# Side-chain swaps in a minibinder against a TetR family regulator

Our starting design was a helical minibinder of 69 residues, which sat against a largely helical face of its target, a TetR family transcriptional regulator from Actinomycetes. Every structure and binding change here was predicted by computation, and none was observed in an experiment.

The target sequence: MRLLDEGGLRALTLRSVAQQVGVAPASLYSRVESVDDLFDLALDTALADDPVMSESIRNADLPALMHAFFAHLTTHRWAGQVIGMRAPRGPAYLALSERMCVLLEQAGTPDPLGAAYLLSNLVIGASLTAPMAPDEKRVAIDPERAPTYARLHATHHISPHEILADGIAALLS

The starting binder: SQGDLSDQAMHDILAPRLPKAEDREILKELFAALQRAQDNGESYEDAFQAVKAANPDDVKTLRRKLRAN

The binder's opening loop lay by target Phe39, Trp78 and Gln81. Its first helix set Met10, Ile13 and Leu14 around target Ala42, and its Arg17 formed a salt bridge with target Asp49. The second and third helices covered target Val35, Leu38 and a neighboring loop. Each variant was made from, and compared with, the best design so far, which we'll call the current lead.

## Leu30 to Met and Leu34 to Ile

We began in the binder's second helix, where Leu30 grazed target Leu28 and Tyr29, and Leu34 rested on target Val35 and Phe39. With Met at 30 and Ile at 34, the predicted complex was looser than with the current lead.

No reliable pose emerged. Isoleucine branches closer to the backbone than leucine and may have fitted less well, but either swap could have been responsible.

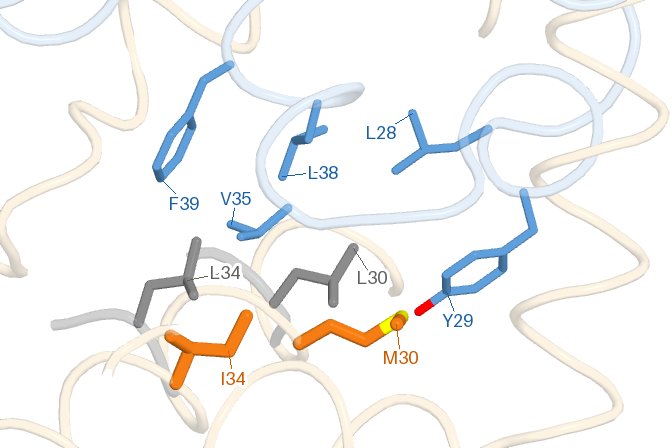
Leu34 to Ile and Leu30 to Met on the earlier pose, with old side chains gray, new ones orange, and target Leu28, Tyr29, Val35, Leu38 and Phe39 blue. These views use one predicted model apiece and draw its polar contacts as dashes; the text follows the consensus of the predictions, so the two can differ.

## Leu30 to Asp

Next, binder Leu30, with its light touch on target Leu28 and Tyr29, changed alone. Leu30 to Asp was predicted to be unfavorable for binding.

The variant could not be placed with confidence. A negative charge may have been unwelcome beside those largely nonpolar residues, and aspartate also tends to destabilize helices.

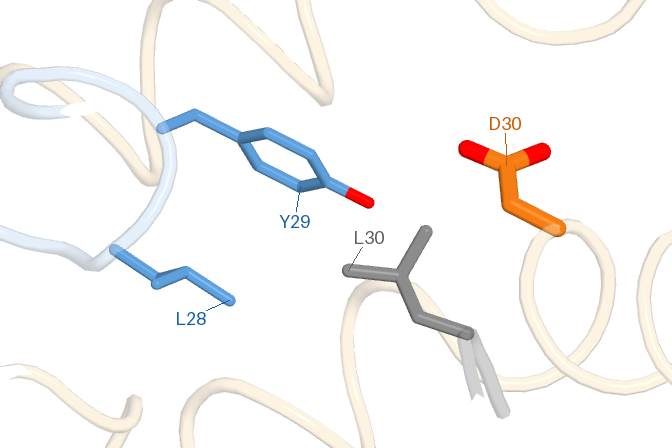
Leu30 to Asp, overlaid on the earlier pose beside target Leu28 and Tyr29.

## Ile13 to Met and Leu34 to Tyr

Binder Ile13 lay against target Ala42, Thr45 and Ala46, while binder Leu34 met target Val35 and Phe39. With Met and Tyr in their places, computed binding went down against the current lead.

The new contacts were uncertain. Both replacements reach farther and might have crowded the interface, though their effects could not be separated.

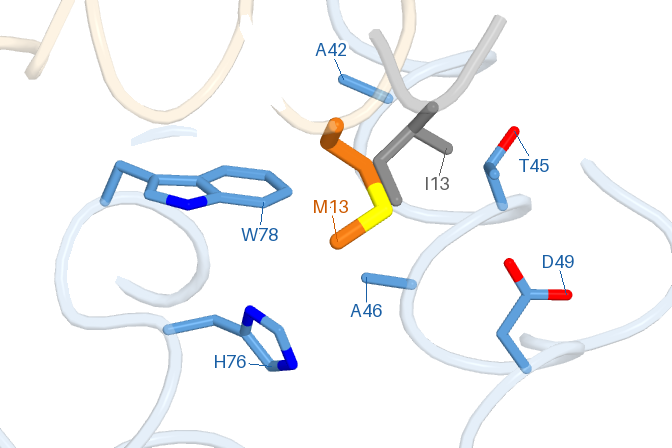
Ile13 to Met, with target Ala42, Thr45, Ala46, Asp49, His76 and Trp78.

## Asp4 to Leu and Asp23 to Ser

Binder Asp4 made a backbone hydrogen bond to target Gln81, and binder Asp23 brushed target Ser27 and Leu28. Per the model, swapping them to Leu and Ser probably lowered affinity.

There was no dependable pose to explain why. Leucine could in principle have kept a bond made through the backbone.

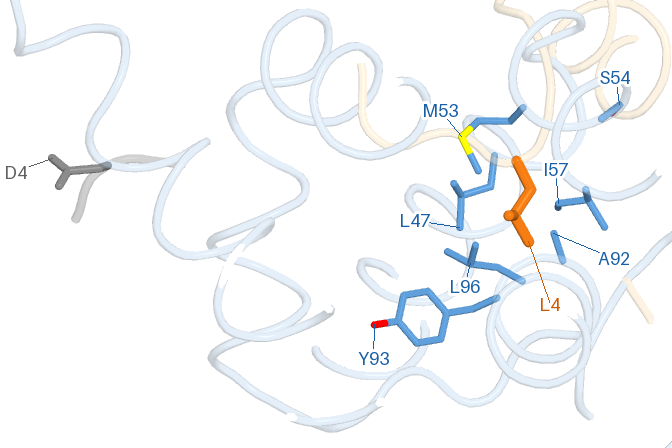
Asp4 to Leu, overlaid on the earlier pose, with target residues including Leu47, Met53, Ile57 and Tyr93.

## Asp23 to Leu and Leu30 to Gln

Both of these binder residues skimmed target Leu28, with Asp23 also near target Ser27 and Leu30 near target Tyr29. The complex bearing Leu23 and Gln30 was expected to be looser than the current lead's.

Its geometry remained unsettled, and such faint original contacts did not explain the loss.

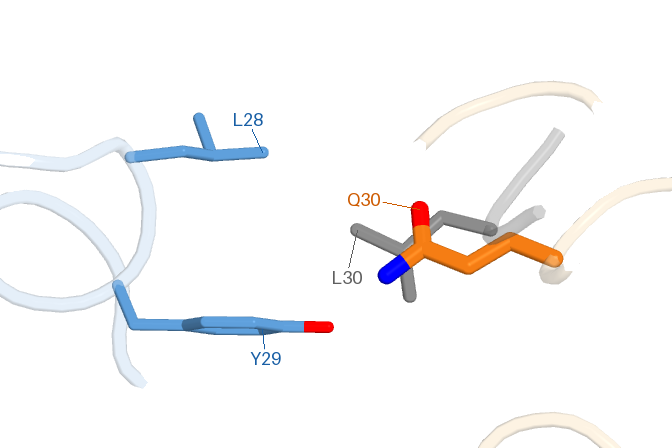
Leu30 to Gln, overlaid on the earlier pose near target Leu28 and Tyr29.

## Phe48 to Lys

In the binder's third helix, Phe48 spread across target Val32, Glu33, Ser34, Val35 and Leu38. Phe48 to Lys was computed to be unfavorable for binding, so the starting design remained the current lead.

No trustworthy pose came back. You might expect lysine to suit target Glu33, but any attraction apparently failed to replace the ring's broad packing surface.

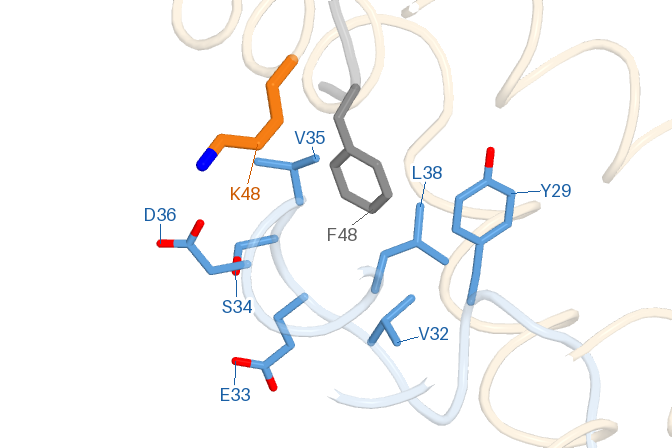
Phe48 to Lys, overlaid on the earlier pose, with target residues including Val32, Glu33, Val35 and Leu38.

## Asp7 to Leu

Asp7, in the binder's first helix, had no consistent contact with the target. With Asp7 to Leu, predicted binding rose sharply, and this variant became the current lead.

Leu7 settled against target Phe39. The pose shifted, bringing binder Arg63 onto target Ser30 and taking binder Phe48 off target Leu38. The gain plausibly came from replacing a charge with a nonpolar side chain that could help bury the aromatic ring of target Phe39.

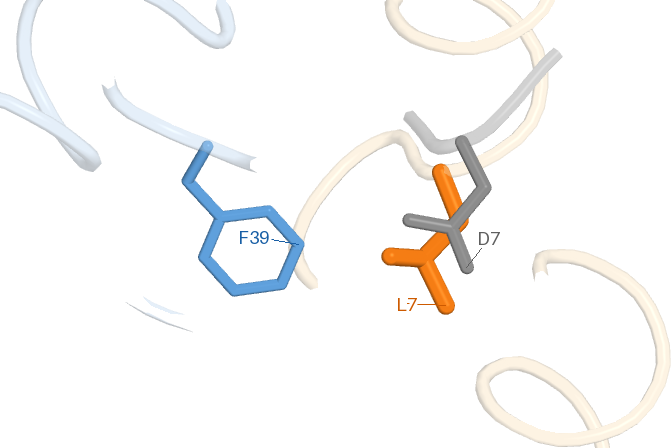
Asp7 to Leu, with target Phe39.

## Phe31 to Arg and Asn69 to Tyr

Binder Phe31 leaned on target Leu38, while Asn69, at the binder's tail, touched nothing on the target steadily. According to the model, swapping them to Arg and Tyr probably lowered affinity a great deal.

Neither new residue held a contact. In the shifted pose, binder Leu30 also left target Leu38, although binder Lys52 reached target Tyr29. Lost packing on target Leu38 seemed the likeliest cause, but neither swap was tried alone.

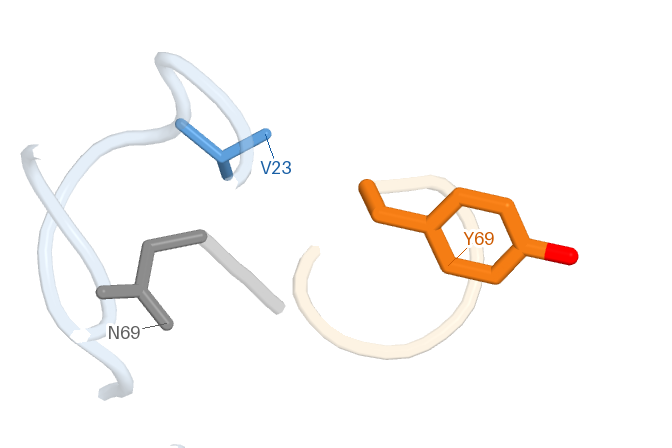
Asn69 to Tyr, with target Val23 and the old binder overlaid on the new pose.

## Gln49 to Asn

Binder Gln49 formed a hydrogen bond to the backbone of target Glu33. With the shorter Asn there, the modelled complex was about as tight as before, and the swap was not kept.

Asn49 made no lasting contact. As the pose moved, binder Leu18 and Phe48 picked up target Leu28 and Leu38, respectively, and binder Arg63 left target Ser30. Perhaps the hydrogen bond mattered little, or the new packing offset its loss.

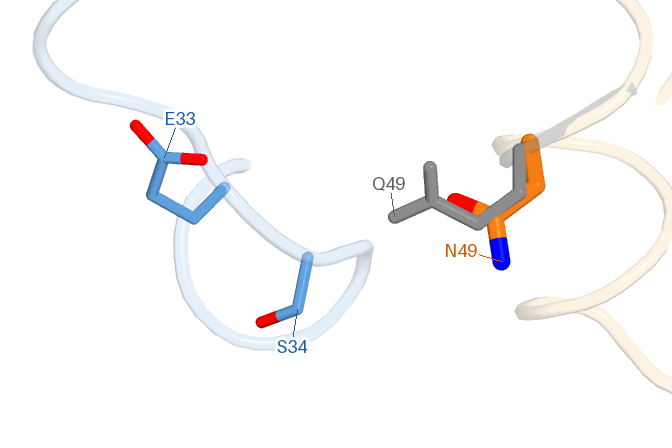
Gln49 to Asn, with target Glu33 and Ser34.

## Leu5 to Tyr

Back in the binder's opening loop, Leu5 nestled against target Phe39 and Gln81. Leu5 to Tyr was predicted to be unfavorable for binding.

Yet tyrosine kept both partners and added target Val82 and Met85, while a shift returned binder Phe48 to target Leu38. The contacts alone did not explain the outcome, though accommodating a larger ring with a polar hydroxyl may have carried a cost.

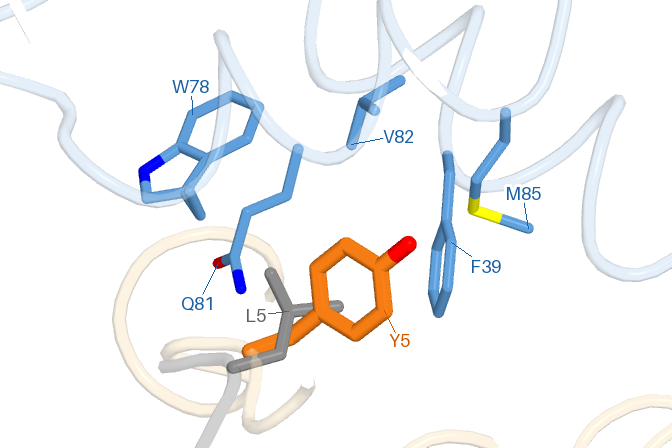
Leu5 to Tyr among target Phe39, Trp78, Gln81, Val82 and Met85, with the old binder overlaid on the new pose.

## Leu5 to His and Leu14 to Gln

Here binder Leu5, on target Phe39 and Gln81, became His, and binder Leu14, on target Leu41, Ala42 and Thr45, became Gln. Computed binding fell far below that of the current lead.

The model found no convincing placement. Making two nonpolar contacts polar probably undermined the packing, with each swap's share unknown.

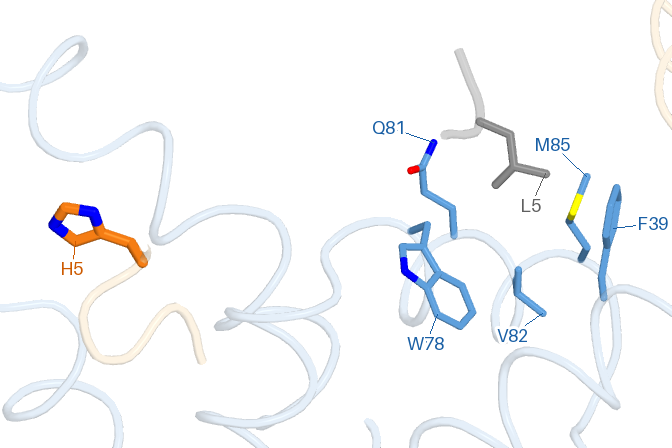
Leu5 to His, overlaid on the earlier pose among target Phe39, Trp78, Gln81, Val82 and Met85.

## Phe48 to Asp

In the current lead, binder Phe48 covered target Val32 through Val35. Per the model, Phe48 to Asp probably reduced affinity.

Aspartate only grazed target Glu33, Ser34 and Val35. The binder shifted and found some new contacts, but its losses included the salt bridge from its Arg17 to target Asp49. Both charges had now fared poorly at position 48, suggesting that the large nonpolar ring mattered.

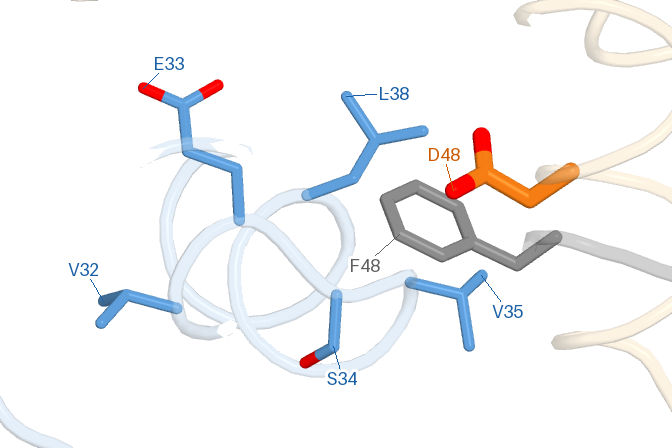
Phe48 to Asp, with target Val32, Glu33, Ser34, Val35 and Leu38.

## Leu30 to Tyr and Glu45 to Ala

Binder Leu30 by now rested on target Leu38. Binder Glu45 lay against target Ser34 and Val35, hydrogen bonding to the latter's backbone. The complex bearing Tyr30 and Ala45 was predicted to be tighter, and this variant became the current lead.

Curiously, Tyr30 had no stable target contact, and Ala45 scarcely reached target Val35. The pose shifted and binder Phe48 regained target Leu38, so better seating may have helped. The swapped residues' own contacts did not explain the gain, and neither could be credited alone.

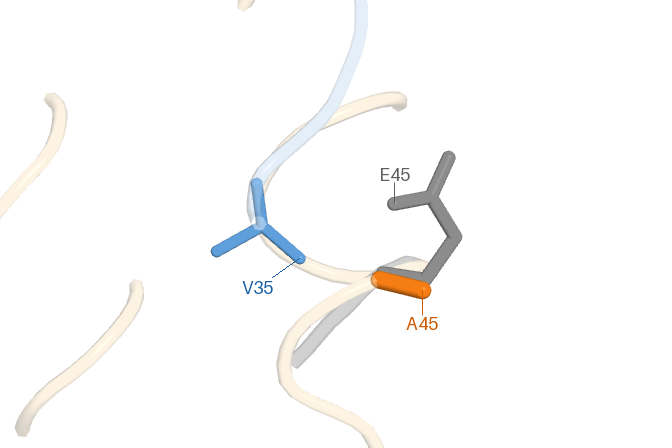
Glu45 to Ala beside target Val35, with the old binder overlaid on the new pose.

## Ser6 to Asp and Arg63 to Phe

Binder Ser6 touched target Trp78, while Arg63, in the binder's fourth helix, no longer had a steady target partner. Together, Ser6 to Asp and Arg63 to Phe were computed to be favorable for binding, and both were carried forward.

Asp6 stayed on target Trp78, and Phe63 lay across target Glu33, Asp37, Leu38 and Leu41. In the adjusted pose, binder Val59 met target Glu33 and binder Leu66 met target Leu41. Engaging the fourth helix was a plausible reason for the gain, although Asp6 may also have contributed.

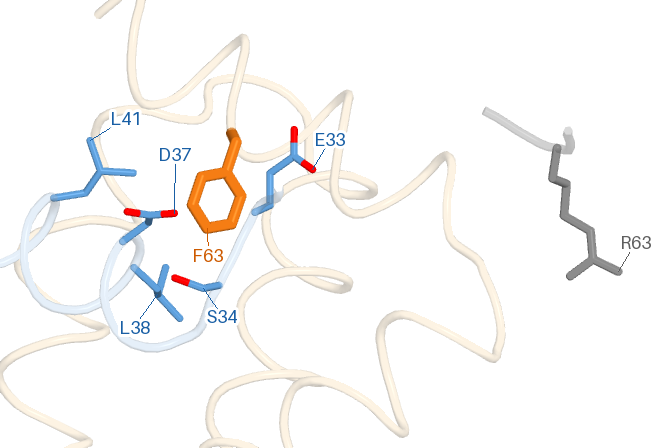
Arg63 to Phe by target Glu33, Ser34, Asp37, Leu38 and Leu41, with the old binder overlaid on the new pose.

## Tyr44 to Leu and Lys52 to Arg

Binder Tyr44 sat on target Val35 and Phe39, and binder Lys52 held target Glu33 through a salt bridge and a hydrogen bond to its backbone. In the model, swapping them to Leu and Arg probably left affinity about the same, so the current lead stayed.

Leu44 retained only target Phe39. Arg52 kept the hydrogen bond and touched target Val32, while the salt bridge passed to binder Arg67. These gains and losses may have balanced out.

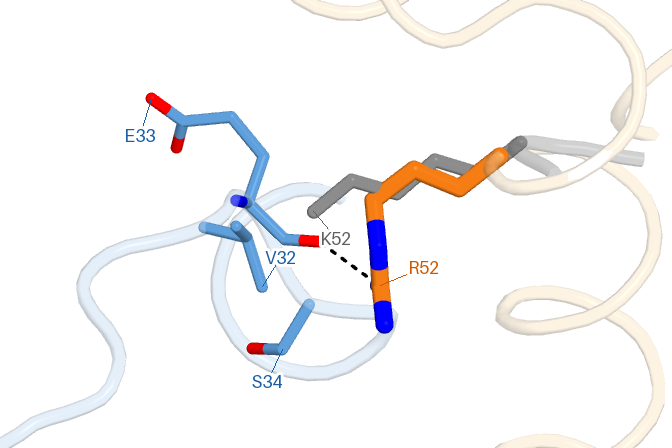
Lys52 to Arg, with target Val32, Glu33 and Ser34.

## What this target wants from a binder

The best design overall carried Ser6 to Asp, Asp7 to Leu, Leu30 to Tyr, Glu45 to Ala and Arg63 to Phe. It was predicted to bind far better than the start, with a confidently modelled interface.

Its sequence: SQGDLDLQAMHDILAPRLPKAEDREILKEYFAALQRAQDNGESYADAFQAVKAANPDDVKTLFRKLRAN

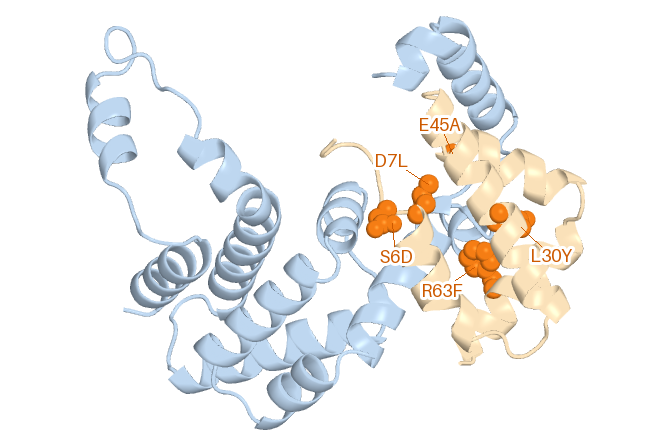
The whole final complex, with the target pale blue, the binder pale orange and side chains that differ from the start as orange spheres.

Above all, the predictions favored nonpolar cover for target Phe39, supplied by binder Leu5, Leu7, Met10, Leu34 and Tyr44, with Leu7 the clearest single gain. They also favored aromatic rings around target Leu38, from binder Phe31, Phe48 and Phe63, although only position 48 was tested alone. Binder Ile13 and Leu14 continued the nonpolar surface over target Ala42, and at the edges the positive charges of binder Arg17 and Lys52 paired with target Asp49 and Glu33. The hydrogen bonds from binder Glu45 and Gln49 appeared dispensable.

On the binder, the predictions argued against either charge at 48, aspartate at 30 and tyrosine at 5. More tentatively, since these swaps came in pairs, they disfavored polar replacements at 5, 14 and 31, and reshaped side chains at 13 and 34.